Designing a nanobody against a bacterial JAB1/MPN/MOV34 protein

The target is a bacterial JAB1/MPN/MOV34 metalloenzyme domain-containing protein.

Target sequence: MPATKELTLTQQIWDEISRHAAEAFPEECCGVILDHGKALEVRRCSNIQNTLHALDPETYRRTATTAYAMDPKELEAILQDAESRGTRIKAFYHSHPDHEAYFSEEDKAFATPFGEPTFPESIQIVISIYGRIVRRTLAFAWSDDKKDFVEIPLRKS

Starting nanobody, numbered sequentially along the chain: DVQLVESGGGLVQAGGSLGLSCAASGTVLYPWGVGWYRQAPGKQREMVATSAIFGKIKYADSAKGRFTISRDNAKNTVYLQMNSLKPEDTAVYYCNYAILPTTGERIDYWGQGTQVTVSS

Co-folded model of the target and the binder:
Amino acid sequence: MPATKELTLTQQIWDEISRHAAEAFPEECCGVILDHGKALEVRRCSNIQNTLHALDPETYRRTATTAYAMDPKELEAILQDAESRGTRIKAFYHSHPDHEAYFSEEDKAFATPFGEPTFPESIQIVISIYGRIVRRTLAFAWSDDKKDFVEIPLRKS
Amino acid sequence: DVQLVESGGGLVQAGGSLGLSCAASGTVLYPWGVGWYRQAPGKQREMVATSAIFGKIKYADSAKGRFTISRDNAKNTVYLQMNSLKPEDTAVYYCNYAILPTTGERIDYWGQGTQVTVSS
């Protein structure tokens, strides 16, 4: 039996993550989409990659133009809020300024810190943006069969 | 330079409790994961508990329901509360901090260990 995961976003959600990517350009944006059952909610997260780079450039060699790191305090607050309300993390998103939408080996490593996905049911969204214009948005989901992330259909409702 | 120092080990009777702590000296800016491992005499080091910074806590089957991992990121400290201890929990316990650089492979930092001995 084939696994037929797909992600559908309303126009409002689609516009919000695209706006975030454009506002952050030429830096990567990042955030979370919560699923409240009948509605989705975007929660923006600060990208602290420039702070990490400034404090330890040998370990964190890239700046926010080619990498992201979600602010851990903000993400923890989002996760605590979701748990308290019984909501799920539907997706994580980030943007690739001046690059195509793909889920890199680095993105995969961040999602699987102990060989397994931290959020196996959550979808990873990558937004390709050139010159403040979103060009392509792709979604990726964990496949237990392949032990890897695979692209899944992304639809606008 | 990151150095990890475990503390809280000791001798305890079966059924007792111990709390371990692991303090990081030096700067750990973005710890992607933390964990506790143990090594009993004549055995390989094994995972006891791990915690991803933004997600799932995982326990070895032998630890589930008895051990609790937690962390205080402001103090760069990770804890392992061990309850209902059994003689087979006797081991040197090591803490682990993992980071994931922007490029390259995961880097693991290890402490020197703290002895836990559970008498029958």

Every structure and binding outcome described here is computed rather than measured.

1. Q: Say we engineer Thr50→Phe into CDR2 of the starting nanobody. Gain, loss, or no real change in binding? A: No real change is predicted. Either side chain rests against target Phe114. The binder adds contacts with target Phe110 and Phe114 but gives up Arg62, with no net benefit. The parent, meaning the best design so far, remains the starting nanobody.

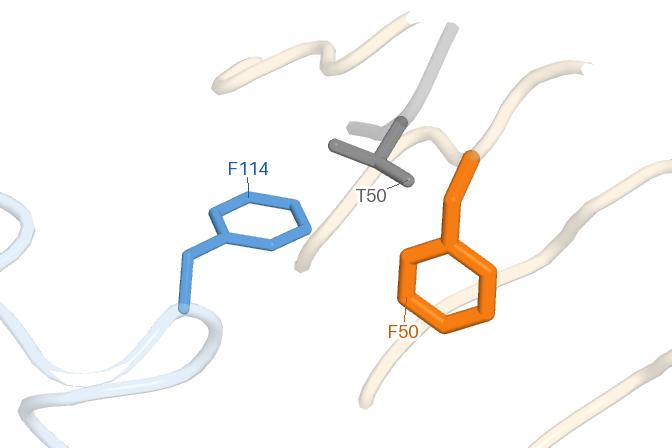
Thr50→Phe beside target Phe114, with the old side chain gray, the new one orange and target residues blue. Only one of the repeated predictions is pictured each time, with dashes for its possible hydrogen bonds; the discussion ignores those that don't recur across predictions.

2. Q: What does Tyr30→Asp/Gly55→Val do to complex formation? A: It is predicted to be strongly disfavoured. In the parent, CDR1's Tyr30 nestles among target Ile48, Leu52, Tyr60, Ala69 and Pro72 and hydrogen-bonds to the Met70 backbone, while CDR2's Gly55 makes no lasting contact. The variant cannot be placed reliably. A charge in that largely nonpolar patch is a plausible cause, though Val55 may contribute.

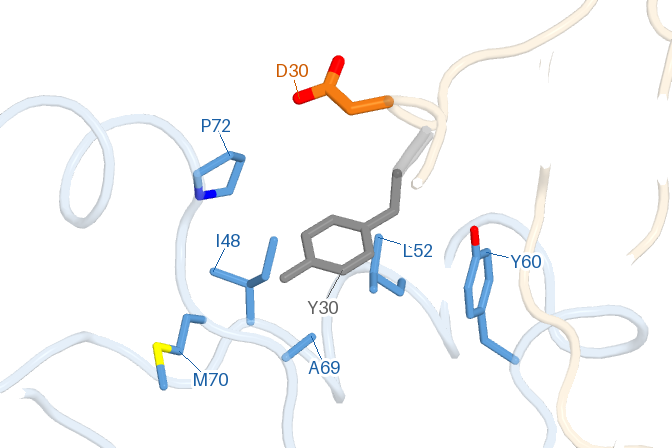
Tyr30→Asp overlaid on the parent's pose, near target Ile48, Leu52, Met70 and Pro72.

3. Q: Is binding increased, decreased, or unchanged by Ala52→Pro/Arg106→Leu? A: Decreased, by prediction. The parent's Ala52 in CDR2 touches target Phe114, and its Arg106 in CDR3 hydrogen-bonds to the backbone of target Pro113. Proline could distort CDR2, and leucine's side chain cannot make that bond, but the variant's placement is too uncertain to confirm either explanation.

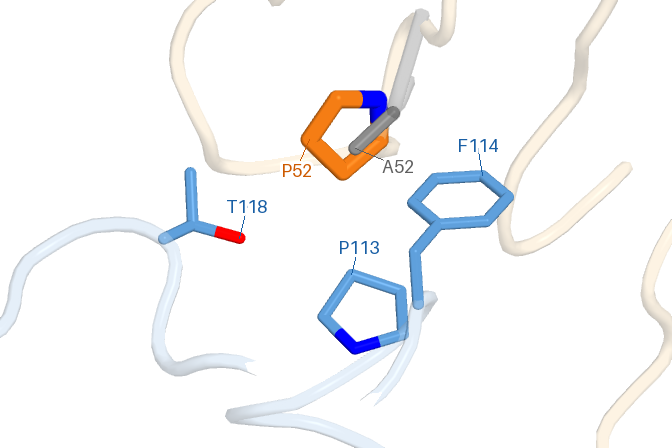
Ala52→Pro with target Pro113, Phe114 and Thr118.

4. Q: Say we put Gly33→Leu into CDR1. Gain, loss, or no real change? A: A predicted gain. Glycine only grazes target Phe114, whereas leucine lies against both Pro113 and Phe114, probably filling space beside these nonpolar rings. Binder Ile53 also meets target Phe110, and binder Lys56 and Lys58 reach Phe114. This variant becomes the parent.

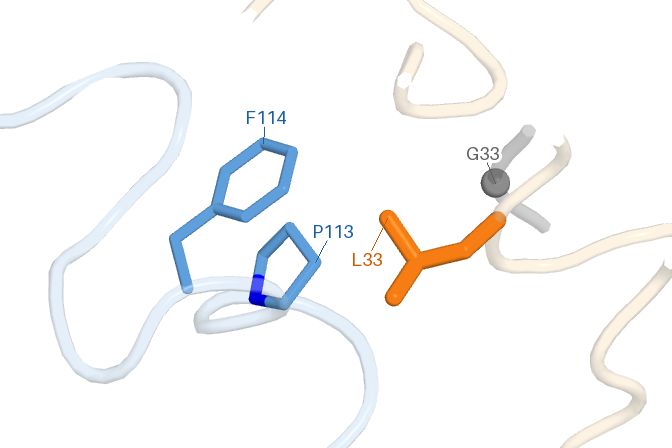
Gly33→Leu with target Pro113 and Phe114.

5. Q: How does Thr50→Asp in CDR2 affect complex formation? A: It is predicted to be strongly disfavoured. Aspartate still touches target Phe114, but the nanobody shifts: its Tyr30 leaves target Ile48, Leu52 and Ala69 for Lys73 and Glu76. Since threonine and phenylalanine both fit here, the trouble is probably charge against the aromatic ring rather than size.

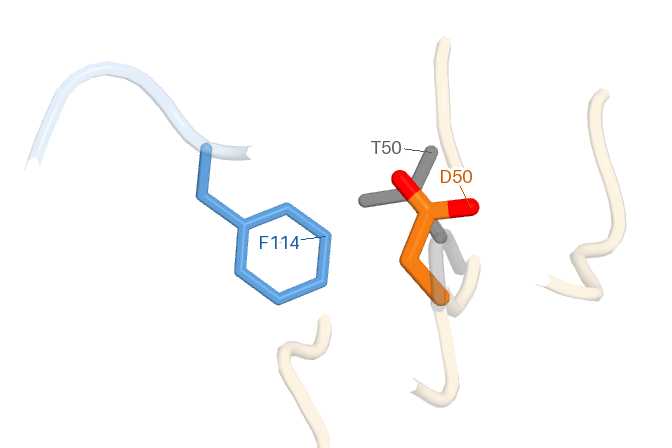
Thr50→Asp with target Phe114.

6. Q: Does Tyr30→Gly leave binding increased, decreased, or unchanged? A: Predicted binding is decreased. This CDR1 tyrosine contacts target Ile48, Leu52, Ala69, Met70, Pro72 and Phe110 and hydrogen-bonds to the Met70 backbone. Glycine merely brushes Pro72, presumably leaving the hydrophobic patch uncovered.

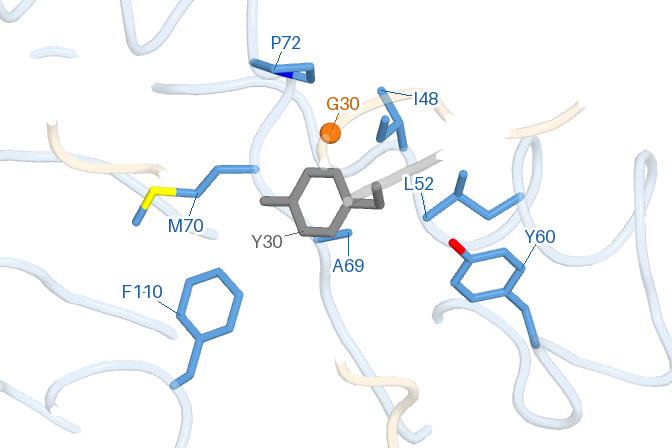
Tyr30→Gly with target Ile48, Leu52, Met70, Pro72 and Phe110.

7. Q: Suppose we introduce Phe54→Tyr/Thr103→Asn. Gain, loss, or no real change? A: No real change is expected. At CDR2 position 54, tyrosine keeps target Pro72, Leu75 and Phe119 while losing Leu79, suggesting that either ring can serve. CDR3 position 103 stays at the fringe, near target Glu106. Neither edit is kept.

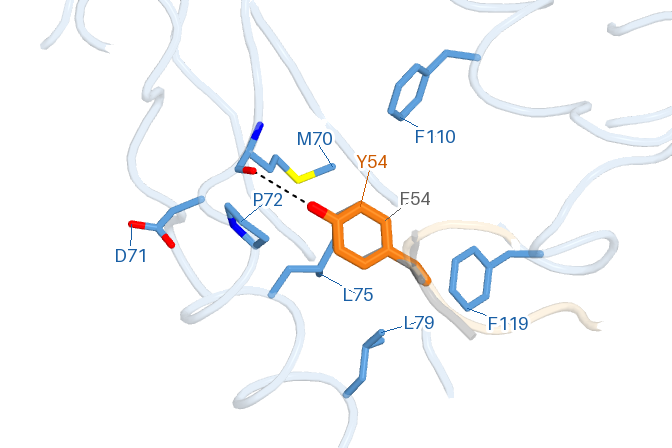
Phe54→Tyr with target Pro72, Leu75, Leu79 and Phe119.

8. Q: What follows for complex formation from Thr102→Ile in CDR3? A: It is predicted to be unaffected. Isoleucine keeps threonine's contact with target Arg62 and adds Glu106, but extra hydrocarbon probably offers little to these charged neighbours. The parent stands.

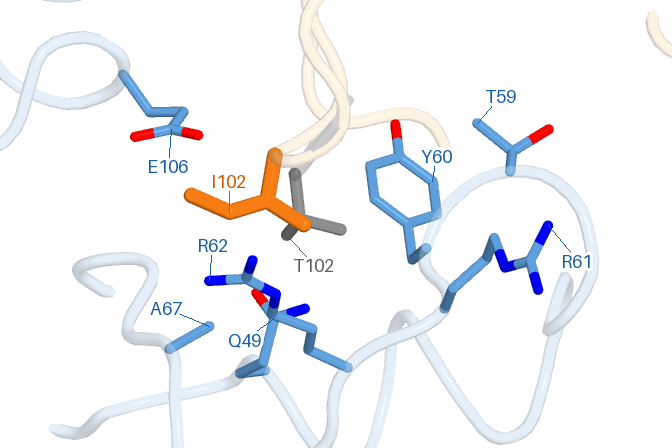
Thr102→Ile with target Tyr60, Arg62 and Glu106.

9. Q: How would you classify binding after Tyr109→Phe in CDR3: increased, decreased, or unchanged? A: Unchanged in the prediction. The tyrosine only skims target Thr59, and phenylalanine has no consistent partner, so the hydroxyl appears dispensable. The edit is not carried forward.

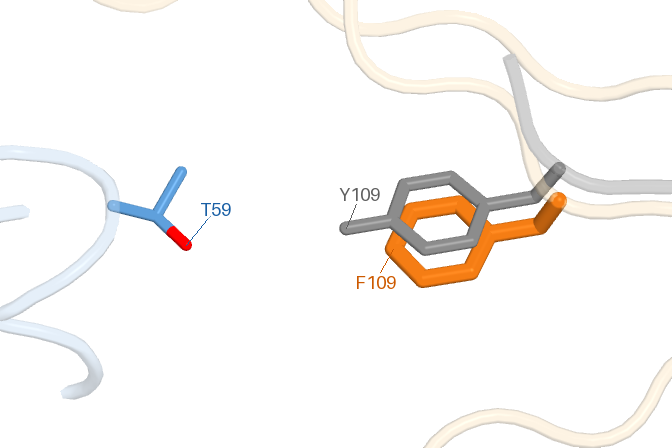
Tyr109→Phe with target Thr59.

10. Q: Say we build Leu33→Met into CDR1. Gain, loss, or no real change? A: No real change is computed. Methionine covers target Pro113 and Phe114 as leucine does, suggesting that nonpolar bulk matters more here than exact shape. Leucine stays.

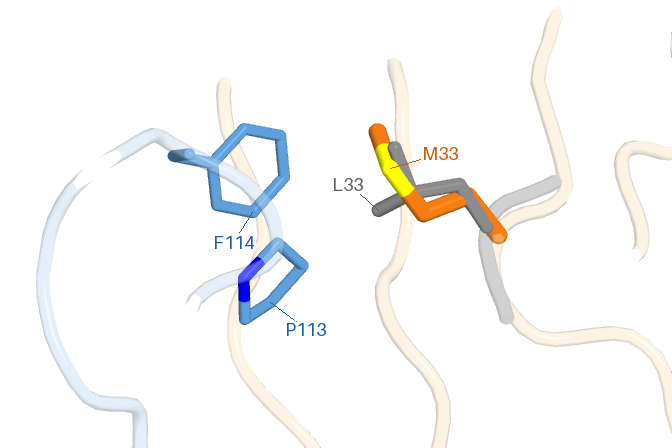
Leu33→Met with target Pro113 and Phe114.

11. Q: What outcome do you expect for complex formation with Leu100→Glu in CDR3? A: It is predicted to be strongly disfavoured. Leucine sits against target Ala109 and Phe110; glutamate instead hydrogen-bonds to the Phe114 backbone. Binder Trp32 also loses its bond to the target's Phe110 backbone, and binder Tyr30 parts from Ile48 and Phe110. The new polar contact apparently cannot replace the hydrophobic packing.

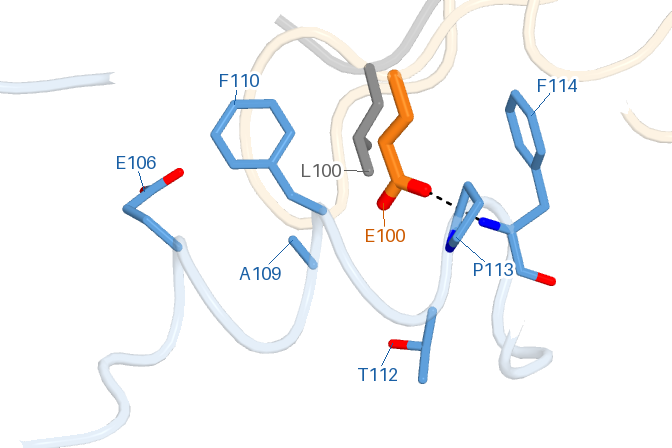
Leu100→Glu with target Ala109, Phe110 and Phe114.

12. Q: With Thr102→Asp in CDR3, is binding increased, decreased, or unchanged? A: Increased, as modelled. Threonine simply leans on target Arg62. Aspartate forms a salt bridge with it, hydrogen-bonds to the backbones of Arg61 and Arg62, touches Tyr60, and bonds backbone to backbone with Thr59. Since isoleucine makes no difference here, matching charge and hydrogen bonding probably explain the gain. This variant becomes the parent.

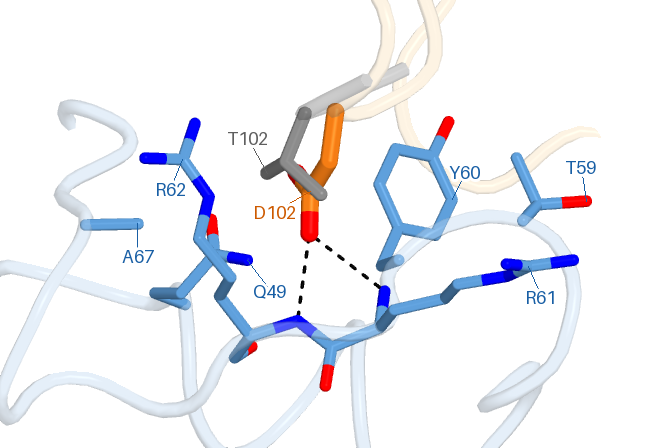
Thr102→Asp with target Thr59, Tyr60, Arg61 and Arg62.

13. Q: Say we engineer Ala52→Asp/Pro101→Ala. Gain, loss, or no real change? A: A gain is predicted. In CDR2, Ala52 hardly reaches target Pro113 and Phe114, while aspartate meets both and hydrogen-bonds to Thr118. In CDR3, Ala101 keeps little of proline's contact with target Thr59. Binder Phe54 also picks up target Leu79 and Phe92. The new hydrogen bond may help, as may a more flexible CDR3, but neither edit is tested alone. Both pass into the parent.

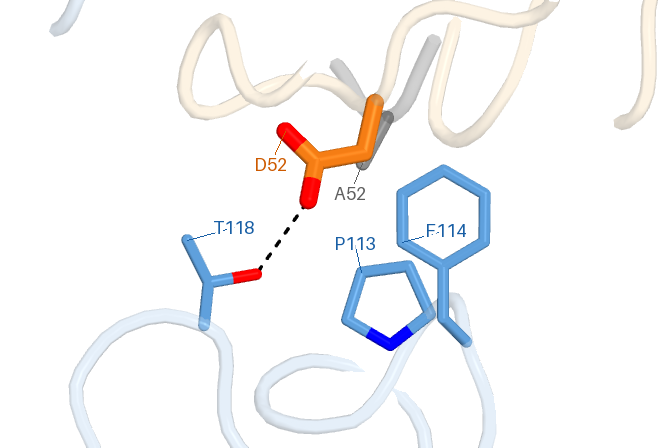
Ala52→Asp with target Pro113, Phe114 and Thr118.

14. Q: How does complex formation respond to Ile107→Arg in CDR3? A: It is predicted to be unaffected. Arginine turns a glancing contact with target Thr59 into packing and a hydrogen bond. At the interface rim, that bond may be worth little more than one to water. The parent keeps isoleucine.

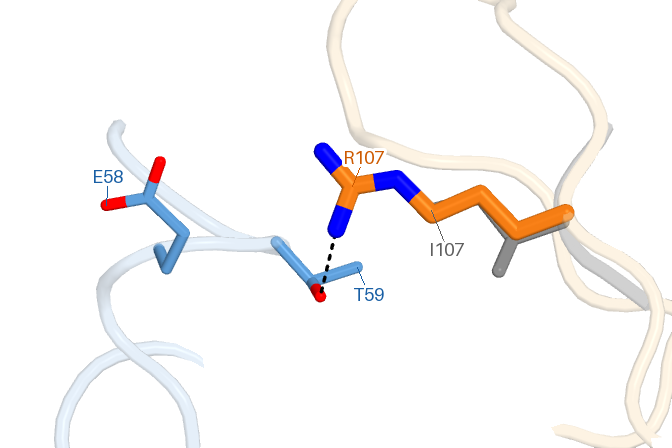
Ile107→Arg with target Glu58 and Thr59.

15. Q: Is binding increased, decreased, or unchanged after Tyr30→Ile/Ile99→Leu? A: Predicted to be unchanged. Ile30 in CDR1 retains target Ile48, Leu52 and Pro72 but gives up Ala69, Phe110 and Met70, including the hydrogen bond. CDR3 position 99 remains marginal, near target Tyr60. Set beside the glycine result, this suggests that hydrophobic cover matters more at position 30 than the hydroxyl does. Neither edit is retained.

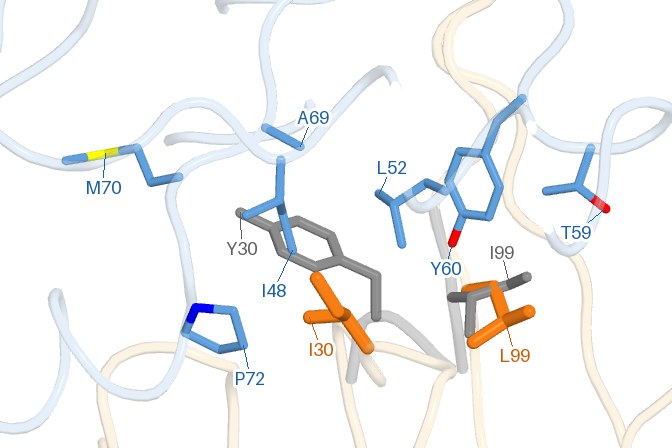
Tyr30→Ile/Ile99→Leu with target Ile48, Leu52, Tyr60, Met70 and Pro72.

16. Q: Suppose we make Phe54→Ser/Leu100→Ile. Gain, loss, or no real change? A: A large predicted loss. CDR2's Phe54 is surrounded by target Leu75, Leu79, Phe92, Phe110, Ala111, Pro113, Thr118 and Phe119; serine keeps only Phe119. CDR3's Ile100 holds target Phe110 but trades Ala109 for Pro113, and binder Trp32 loses its bond to the target backbone. Removing the ring seems the likelier cause, although the edits are not separated.

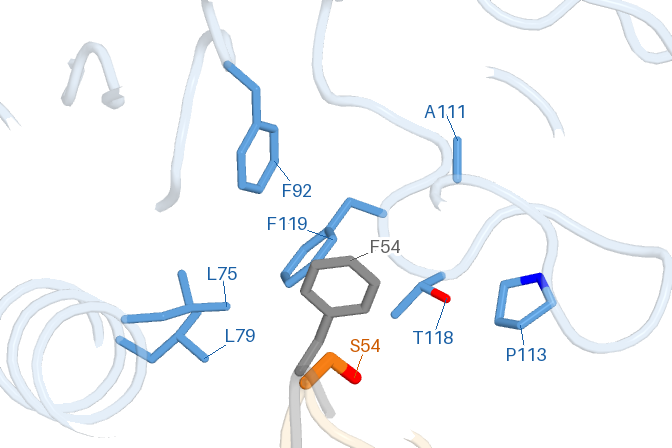
Phe54→Ser with target Leu75, Leu79, Phe92 and Phe119.

17. Q: What does Trp32→Asn/Ile99→Lys mean for complex formation? A: It is predicted to be strongly disfavoured. CDR1's Trp32 lies across target Ala109, Phe110 and Pro113 and hydrogen-bonds to the Phe110 backbone; asparagine sustains none of this. Lys99 in CDR3 firms up faint contacts with target Thr59 and Tyr60 and forms a salt bridge with Asp56, yet binder Tyr30 loses target Ala69 and Met70. Losing tryptophan may outweigh the bridge, or lysine may itself disturb the fit. The parent stands.

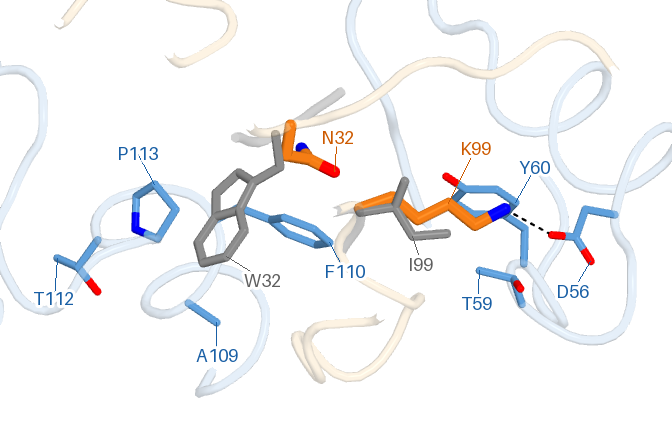
Trp32→Asn/Ile99→Lys with target Asp56, Tyr60, Ala109, Phe110 and Pro113.

The best design overall is variant 13, which carries Gly33→Leu/Ala52→Asp/Pro101→Ala/Thr102→Asp. It is predicted to bind far better than the starting nanobody, and its interface is modelled with confidence.

Final sequence: DVQLVESGGGLVQAGGSLGLSCAASGTVLYPWLVGWYRQAPGKQREMVATSDIFGKIKYADSAKGRFTISRDNAKNTVYLQMNSLKPEDTAVYYCNYAILADTGERIDYWGQGTQVTVSS

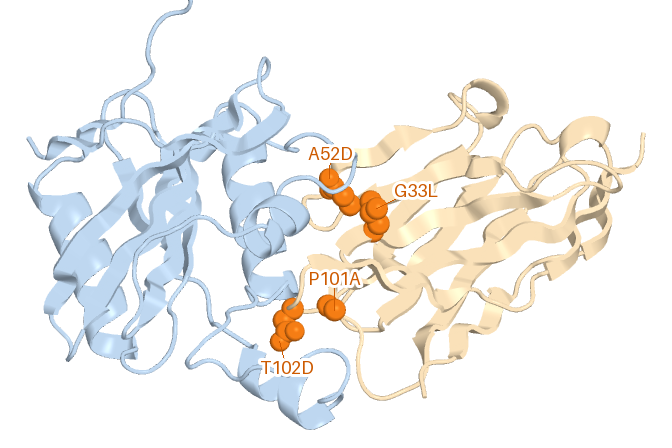
The final complex, with the target pale blue, the binder pale orange and side chains that differ from the start as orange spheres.

The predictions favour hydrophobic cover of the target's stretch from Ala109 to Phe114, supplied by binder Trp32, Leu100, and leucine or methionine at position 33. They also favour an aromatic ring at binder position 54, facing target Leu75 and Phe119, and a bulky, largely nonpolar residue such as tyrosine or isoleucine at position 30, facing target Ile48, Leu52 and Pro72.

Negative charge is favoured where it has a partner. Binder Asp102 pairs with target Arg62, while binder Asp52, tested only alongside Ala101, bonds to target Thr118. Edits at peripheral binder positions 107 and 109 make little predicted difference. The predictions argue against acidic residues at binder positions 50 and 100 and against glycine at 30. On the less direct evidence of paired edits, they also discourage aspartate at 30, proline at 52 combined with leucine at 106, and small polar replacements for Trp32 or Phe54.